Student: One threonine on a helix of the target is ringed by hydrogen-bonding partners from a nanobody. The target is ATP synthase subunit delta from Calditrichota, or possibly one domain of it.

Target sequence: MSRVSKRYAKALFALSEETGKLDGVAADMEQLGETLRKSGDFFDFIKNPLISINEKEQTLDTLFKASLQGITLDFLHLLCRKKRLNVLDDIVDDFAVLMMEHRHQLKAEIVSAQPLDAAQADAIKKRLQELYGKEVLVSLKEDVGLIGGFRVFINGQVIDNSIRYQLNKLKEQLVA

Starting nanobody: EVQLVESGGGLVQAGGSLRLSCVASGITFGSLAMAWYRQPPGNERDWVATILGKLITYADSVKGRFTVSRDNAKNTLYLQMNSLEPEDTATYYCWDASNLIWGQGTLVTVSS

In silico complex, binder last:
């Protein structure tokens, strides 16, 4: 994530909080993130330096004017005028981090060699919430190259092997 | 010179269907967004739908009733309009982001 994208994300966050529009802007940023993930055409569009500022602004209007808050669309236009639309994906990610911090949430990625069932994933989530004192949002990923067990990536840290015993004990309590 | 020419408008009763076409001439059909807009009598031009490659977005008022498609080989953008209502009465315009141009419009009148 670049220093530039963090600056823009913080500016949008501060303005959105100051004007009481934070939840609406957060929903808009989630929509933009989903569009970037689902549409290679949109991803390529934001990354293309040969598209003029006016073409970028007009395309964003015709895609999003009806669905985004005015403040969010104005922000996209600002990115176009500053020639920074190409880092929109990073800005969306940085904004999501600010929202998680604001809501006292942590994101955890659980990487396992074999699929975890819902009860196992929930047990890990609850244990992480106890350890960190925050709500934990969990995503699951399989990595067949992982030798044994699972890894948890949370709060910039990696939890490996040592937590498996504790999670199994907690799982036994919940299933019983 | 690049031109967009809409066709397929006309008078239709409520509940009916029309298919609008927008044919590009003079250059390559653009790779950026294309869109349909409409201008109801006495009102501002309203957005209807946008297509950017495989990404298609619709105004809430037309979702489920209107379908956009494009045929790049024919340089043609389509708007299939079903379950038409009197509120759909407007001049419909095609727009192309690659060349920043509008078509001349085609009038759709939906009678009750």
């Amino acid at each position: 994530m670049s220093r530039v994208s963090k600056r823009y994300a913080k500016a949008l966050f501060a303005l959105s909080e100051e004007t009481g529009k934070l939840d609406g802007v957060a929903a808009d940023m989630e929509q933009l993130g989903e569009t970037l993930r689902k549409s290679g055409d949109f991803f390529d569009f934001i990354k293309n330096p040969l598209i003029s500022i006016n073409e970028k602004e007009q395309t964003l209007d015709t895609l999003f004017k009806a669905s985004l808050q005015g403040i969010t669309l104005d922000f996209l236009h600002l990115l176009c005028r500053k020639k920074r639309l190409n880092v929109l994906d990073d800005i969306v990610d940085d904004f999501a981090v600010l929202m998680m911090e604001h809501r006292h949430q942590l994101k955890a990625e659980i990487v396992s060699a074999q699929p975890l069932d819902a009860a196992q994933a929930d047990a890990i989530k609850k244990r992480l919430q106890e350890l960190y004192g925050k709500e934990v949002l969990v995503s699951l990923k399989e990595d067949v190259g992982l030798i044994g067990g699972f890894r948890v990536f949370i709060n910039g840290q990696v939890i490996d092997n040592s937590i498996r015993y504790q999670l199994n004990k907690l799982k036994e309590q919940l299933v019983a | 010179e690049v031109q967009l020419v809409e066709s397929g408008g006309g008078l239709v009763q409520a509940g009916g269907s029309l298919r609008l076409s927008c044919v590009a001439s003079g250059i390559t059909f653009g790779s950026l967004a294309m869109a349909w807009y409409r201008q109801p009598p006495g009102n501002e031009r309203d957005w209807v739908a946008t297509i950017l490659g495989k990404l298609i977005t619709y105004a809430d008022s037309v979702k489920g009733r209107f379908t956009v498609s494009r045929d790049n080989a024919k340089n043609t953008l389509y708007l299939q309009m079903n379950s038409l209502e009197p509120e759909d009465t407007a001049t419909y315009y095609c727009w192309d982001a690659s060349n920043l141009i509008w078509g001349q419009g085609t009038l759709v009148t939906v009678s009750s």

Numbering runs sequentially along each chain, with no antibody scheme. What surrounds that threonine?

Tutor: It is the target's Thr62, hydrogen-bonded to the binder's Tyr37, Trp47 and Thr50. Nearby on the target lie the hydrophobic Phe42, Phe45 and Leu63 and the polar Glu55 and Gln58. All structures and outcomes here are computed, each effect coming from a comparison of predicted interfaces rather than a measurement.

Student: Every replacement is in the binder, and each variant is compared with the working design, the best so far. Trp95 in CDR3 lies against the target's Gln58 and Thr62. What does W95T do?

Tutor: It is predicted to be severely damaging, and no reliable binding arrangement emerges. Threonine probably cannot cover the stretch of helix that the broad indole ring does.

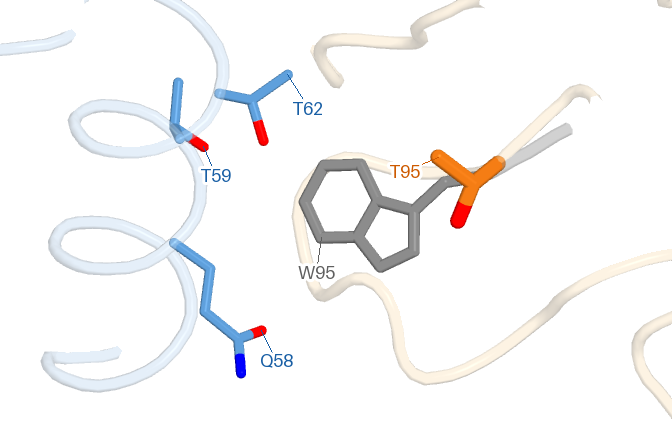
W95T near the target's Gln58, Thr59 and Thr62, with the old side chain gray, the new one orange and target residues blue. The close-ups each come from a single predicted structure, whose polar contacts are dashed; the discussion ignores those that don't recur across predictions.

Student: Leu32 in CDR1 touches the target's Ile51 and Glu55. How about L32I?

Tutor: That is expected to help, and it enters the working design. Ile32 meets the same partners, while the binder's Leu55 loses touch with the target's Leu63, so the contacts do not explain the gain.

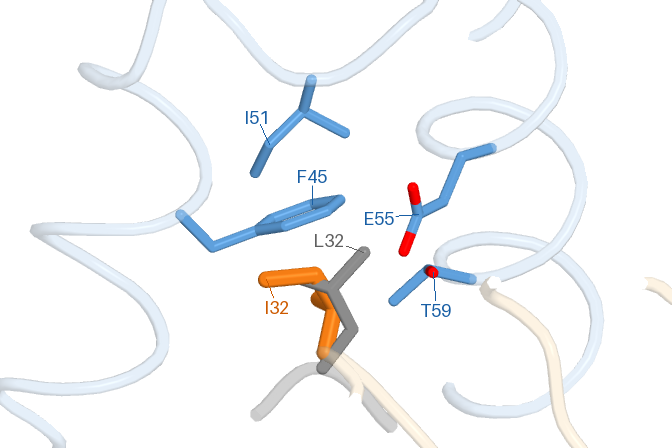
L32I beside the target's Ile51 and Glu55.

Student: Ala33 rests on the target's Thr59, and Thr50 in CDR2 hydrogen-bonds to Thr62 and touches Leu63. What about A33P+T50I?

Tutor: The pair is predicted to destabilize the complex greatly, leaving its geometry uncertain. Isoleucine has no hydroxyl for Thr62, and proline may distort the backbone. Either could be responsible.

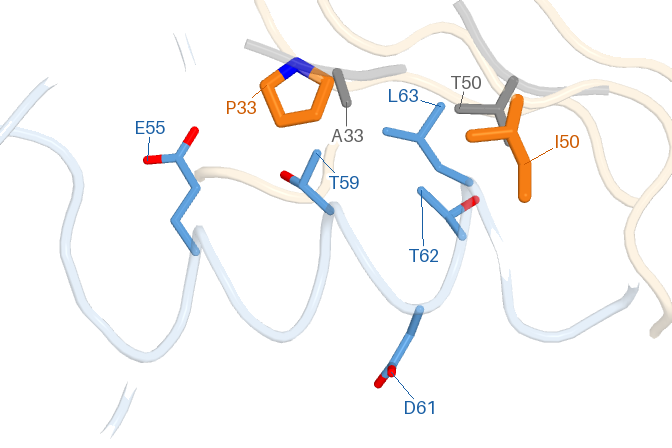
A33P+T50I laid onto the earlier pose, near the target's Thr59, Thr62 and Leu63.

Student: Thr57 in CDR2 only grazes the target's Leu63, and Leu100 in CDR3 leans on its Gln58. And T57K+L100D?

Tutor: This variant is predicted to be strongly advantageous, and both replacements are carried forward. Lys57 lies along the target's Leu63 and Phe64 and hydrogen-bonds to Gln31. Asp100 hydrogen-bonds to Gln58, and the binder's Leu55 regains Leu63. Lysine's long hydrocarbon stem and polar tip seem suited to that mixed surface, as does a carboxylate to glutamine's amide, but this comparison cannot divide the credit.

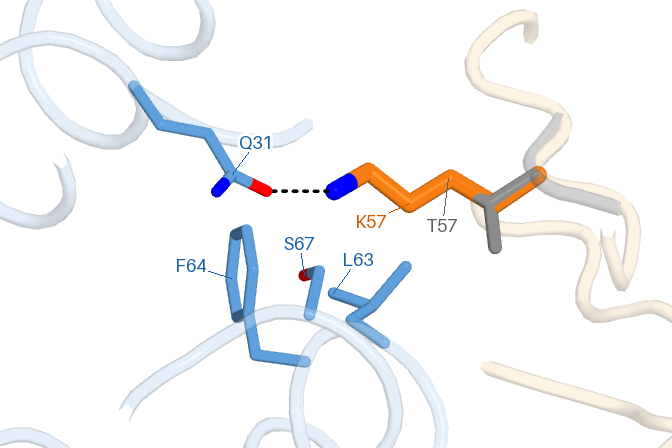
T57K with the target's Gln31, Leu63 and Phe64.

Student: Leu52 in CDR2 sits against the target's Asp41, Phe42 and Phe45, while Ser98 in CDR3 hydrogen-bonds to its Glu55. What happens with L52D+S98T?

Tutor: Together they are expected to hurt badly, and the binder cannot be placed with confidence. I suspect the aspartate, a negative charge beside aromatic rings and another carboxylate, though the threonine may contribute.

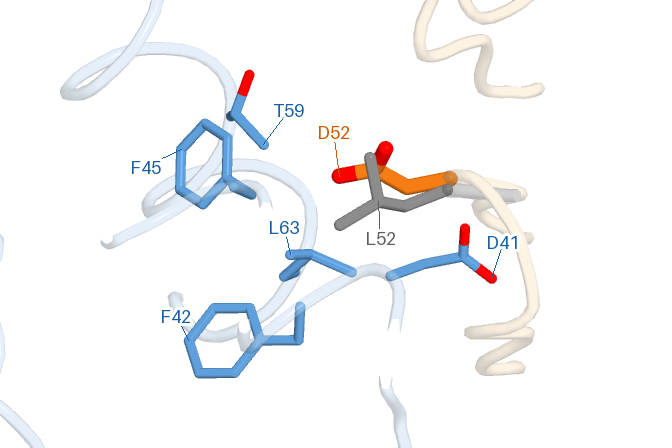
L52D laid onto the earlier pose, among the target's Asp41, Phe42 and Phe45.

Student: The binder's Leu55 contacts the target's Thr35, Ser39 and Leu63, and Asp100 has its bond to Gln58. How does L55P+D100N fare?

Tutor: It is predicted to be very damaging, with no dependable model of the complex. Proline could bend CDR2 and shrink its hydrophobic surface. Asparagine can still hydrogen-bond in principle, but its effect is not separated here.

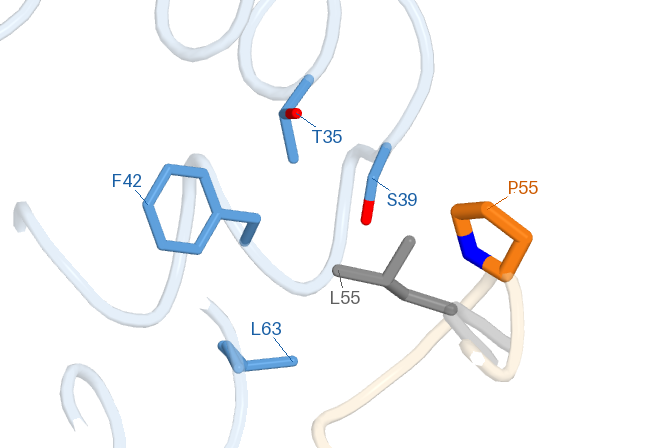
L55P laid onto the earlier pose, near the target's Thr35, Ser39 and Leu63.

Student: Take L52S+K57Q. Leu52 covers the target's phenylalanine pair, and Lys57 spans its Gln31, Leu63 and Phe64.

Tutor: That combination is predicted to destabilize the complex sharply, and no convincing fit is found. Serine would leave the rings largely uncovered, and glutamine is shorter than lysine and uncharged. Both may matter.

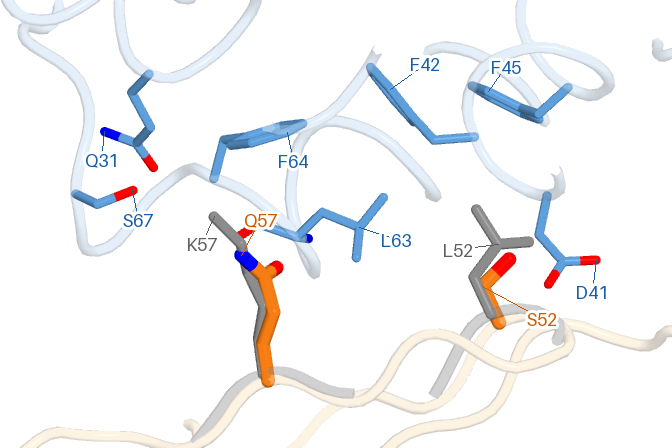
L52S+K57Q laid onto the earlier pose, with the target's Gln31, Phe42, Phe45 and Phe64.

Student: What if only that leucine by the target's Phe42 and Phe45 changes, as L52N?

Tutor: It is expected to hurt a great deal, with the binder's placement unresolved. Asparagine is close to leucine in size, so its polarity is the likely problem against this greasy patch.

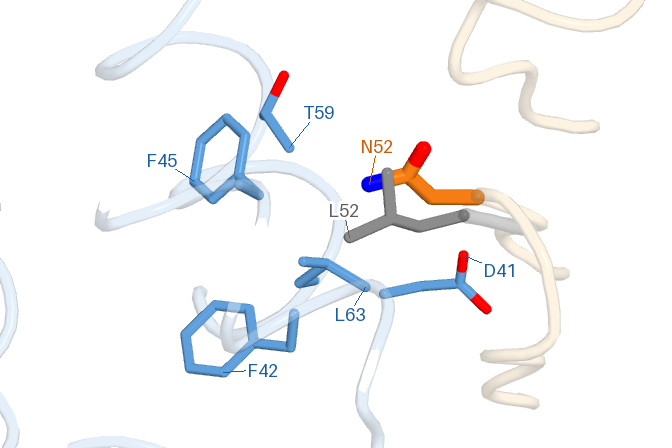
L52N laid onto the earlier pose, facing the target's Phe42 and Phe45.

Student: K57T restores the starting residue in place of the lysine that reaches the target's Gln31, Leu63 and Phe64. What follows?

Tutor: The reversal is predicted to be damaging. Thr57 merely brushes the target's Thr62 and Leu63, apparently too short to reach Gln31. Since Asp100 stays in place, this shows that the lysine makes a predicted contribution of its own.

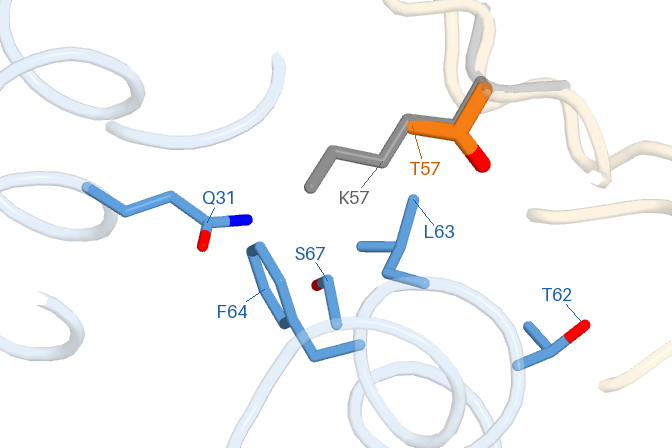
K57T near the target's Gln31, Thr62, Leu63 and Phe64.

Student: And L55D, at the binder leucine touching the target's Thr35, Ser39 and Leu63?

Tutor: This replacement is predicted to destabilize the complex severely, yielding no trustworthy structure. A carboxylate would probably shed water poorly beside the target's Leu63 and Phe42, and its Asp41 may add repulsion.

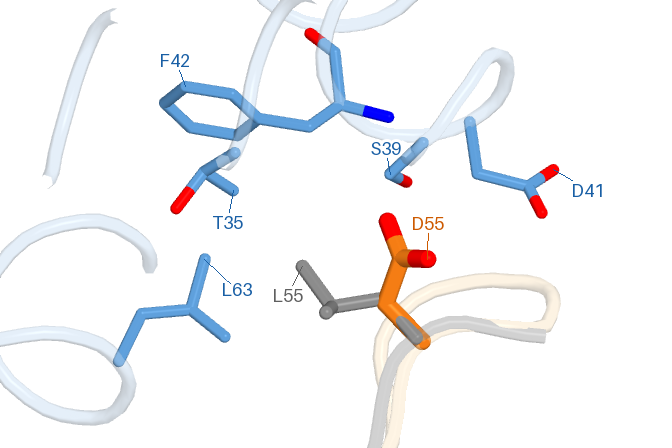
L55D laid onto the earlier pose, with the target's Asp41, Phe42 and Leu63.

Student: The binder's Ser98 hydrogen-bonds to the target's Glu55. What does S98R give?

Tutor: It is predicted to stabilize the complex and joins the working design. Arg98 lies against Glu55 and forms a salt bridge with it, while the binder's Ala97 now meets the target's Gln58 and Thr59. Pairing opposite charges plausibly settles CDR3 closer to the helix.

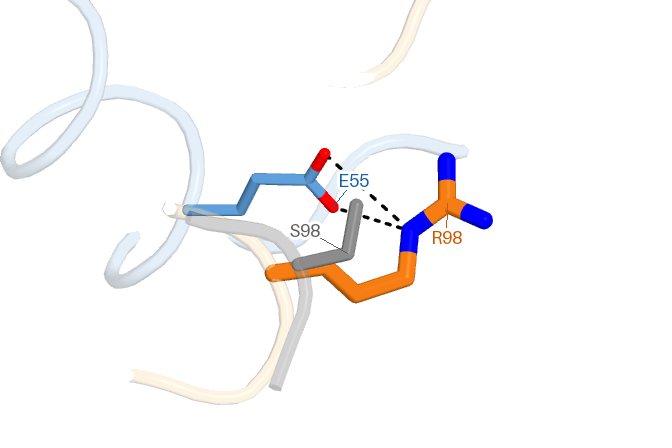
S98R with the target's Glu55.

Student: Leu52 now touches the target's Phe42 and Phe45, with Asp41 nearby. What about L52R?

Tutor: Arginine there is expected to hurt heavily, and the prediction settles on no credible arrangement. Any attraction to Asp41 seems insufficient to pay for a long, charged side chain on the hydrophobic patch.

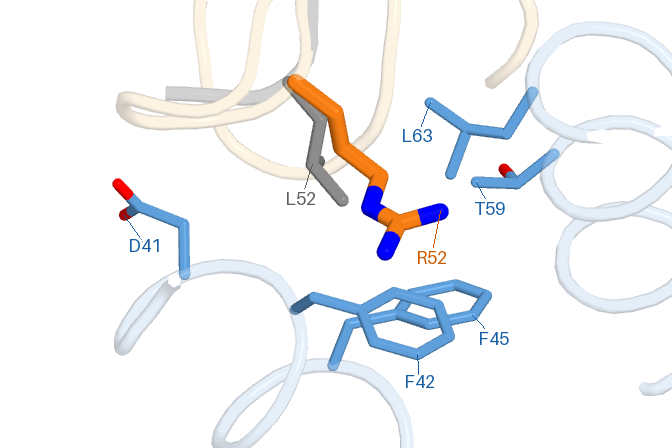
L52R laid onto the earlier pose, by the target's Asp41, Phe42 and Phe45.

Student: The binder's Lys54 makes a backbone hydrogen bond to the target's Asp41, and its Leu55 now contacts Ser39, Phe42 and Leu63. How does K54R+L55M compare?

Tutor: It is predicted to be tolerated, with about no net change, so the working design stays. Arg54 keeps the bond, which needs no particular side chain. Met55 keeps leucine's partners and adds the target's Thr35, while Lys57 loses Phe64. Methionine appears to be a workable hydrophobic substitute.

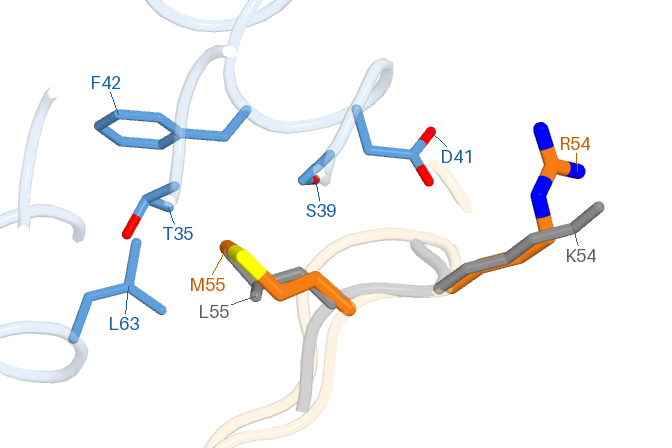
K54R+L55M near the target's Thr35, Ser39, Asp41, Phe42 and Leu63.

Student: Consider L52F+A97G. Leu52 lies on the target's Phe42 and Phe45, and Ala97 on its Gln58 and Thr59.

Tutor: The pair is predicted to be damaging, though it still gives a defined complex. Phe52 keeps both rings and also reaches the target's Asp41, Thr59 and Leu63, whereas Gly97 only skims Glu55 and Gln58. The larger ring may crowd the site, or glycine may cost contact and loosen CDR3. Touching more residues does not guarantee a better design.

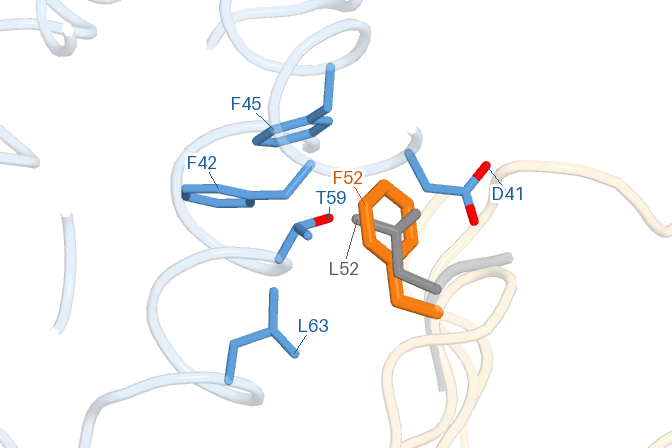
L52F among the target's Asp41, Phe42, Phe45, Thr59 and Leu63.

Student: Arg98 holds the salt bridge to the target's Glu55. What comes of R98F?

Tutor: That is predicted to be highly damaging. Phe98 still touches Glu55 but cannot pair with its charge. The binder's Ala97 also loses the target's Gln58 and Thr59, and Tyr37 loses its bond to Thr62. Bulk alone seems unable to hold this side of the interface in place.

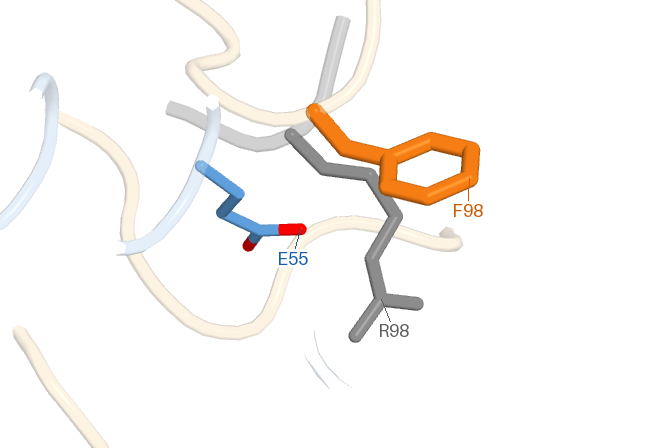
R98F beside the target's Glu55.

Student: Lys57 runs past the target's Leu63 and Phe64 to Gln31. How about K57F?

Tutor: It is expected to hurt severely, and the binding geometry becomes doubtful. The ring cannot hydrogen-bond to Gln31, but threonine lacks that bond too and still gives a defined complex. Rigid bulk is therefore a likely additional problem.

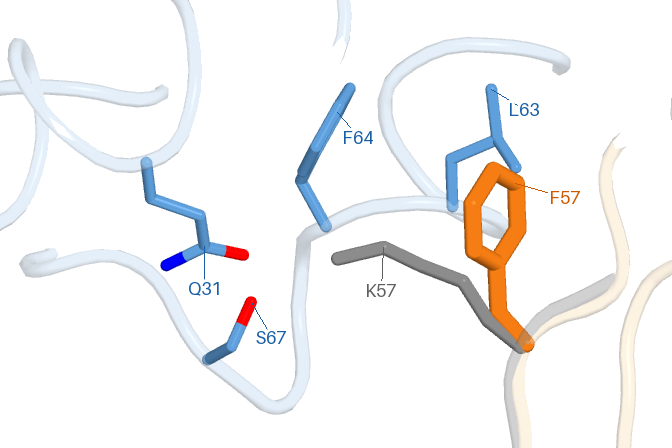
K57F laid onto the earlier pose, near the target's Gln31, Leu63 and Phe64.

Student: What does A33H do to the binder alanine resting on the target's Thr59?

Tutor: It is predicted to destabilize the complex markedly, with no secure placement. There is probably little room against the helix for more than a methyl group, which would also fit the proline variant.

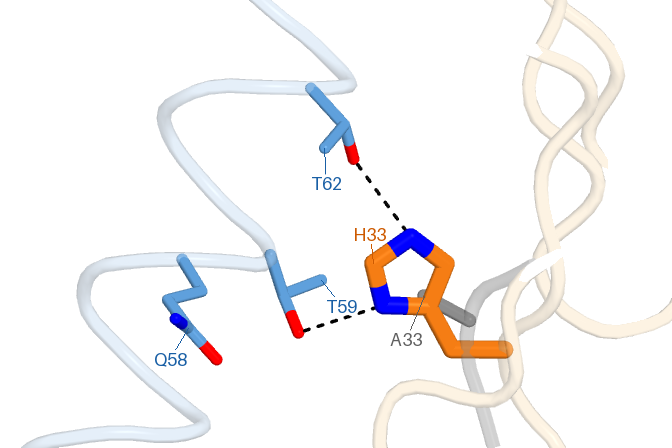
A33H with the target's Gln58, Thr59 and Thr62.

Student: Thr50 hydrogen-bonds to the side chain and backbone of the target's Thr62, and touches both it and Leu63. And T50S?

Tutor: Serine is predicted to be tolerated, essentially neutral, and is not carried forward. Ser50 keeps the bonds to Thr62 but loses Leu63, which the binder's Leu52 picks up. The hydroxyl appears to matter more than the methyl.

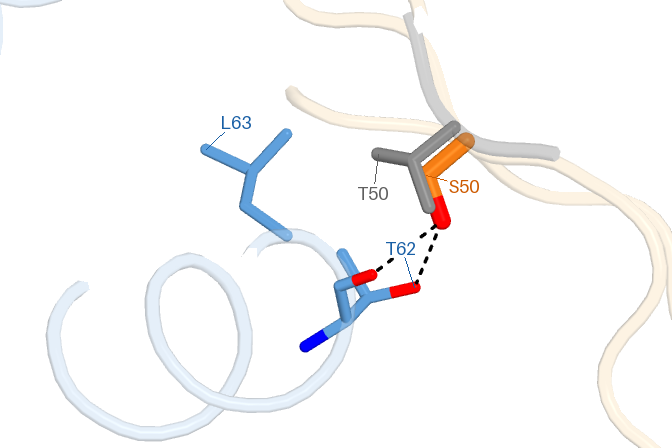
T50S beside the target's Thr62 and Leu63.

Student: Which design comes out best overall?

Tutor: The one carrying L32I+T57K+S98R+L100D. It is predicted to be strongly advantageous over the start, with a confidently modelled interface, although whether it really binds is unknown.

Final nanobody: EVQLVESGGGLVQAGGSLRLSCVASGITFGSIAMAWYRQPPGNERDWVATILGKLIKYADSVKGRFTVSRDNAKNTLYLQMNSLEPEDTATYYCWDARNDIWGQGTLVTVSS

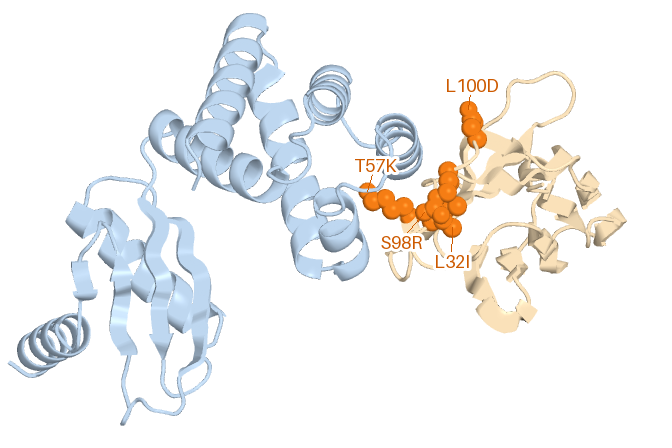
The final complex, with the target pale blue, the binder pale orange and side chains that differ from the start as orange spheres.

Student: So what does this target want from a binder?

Tutor: The predictions favor hydrogen bonds to the target's Thr62 from the binder's Tyr37, Trp47 and a small hydroxyl residue at 50. Alongside, they favor the broad Trp95 and a compact alanine at 33. The target's Phe42, Phe45 and Leu63 call for hydrophobic cover, with leucine at binder position 52 and leucine or perhaps methionine at 55.

Around that center, the predictions favor Lys57 reaching the target's Gln31 and Arg98 pairing with its Glu55. Asp100 offers a bond to Gln58, though its separate worth is uncertain, and Ile32 is favored despite not being among the final contacts. In the binder, they argue against polar or charged residues at 52, aspartate at 55, bulk at 33, shrinking Trp95, and phenylalanine at 57 or 98.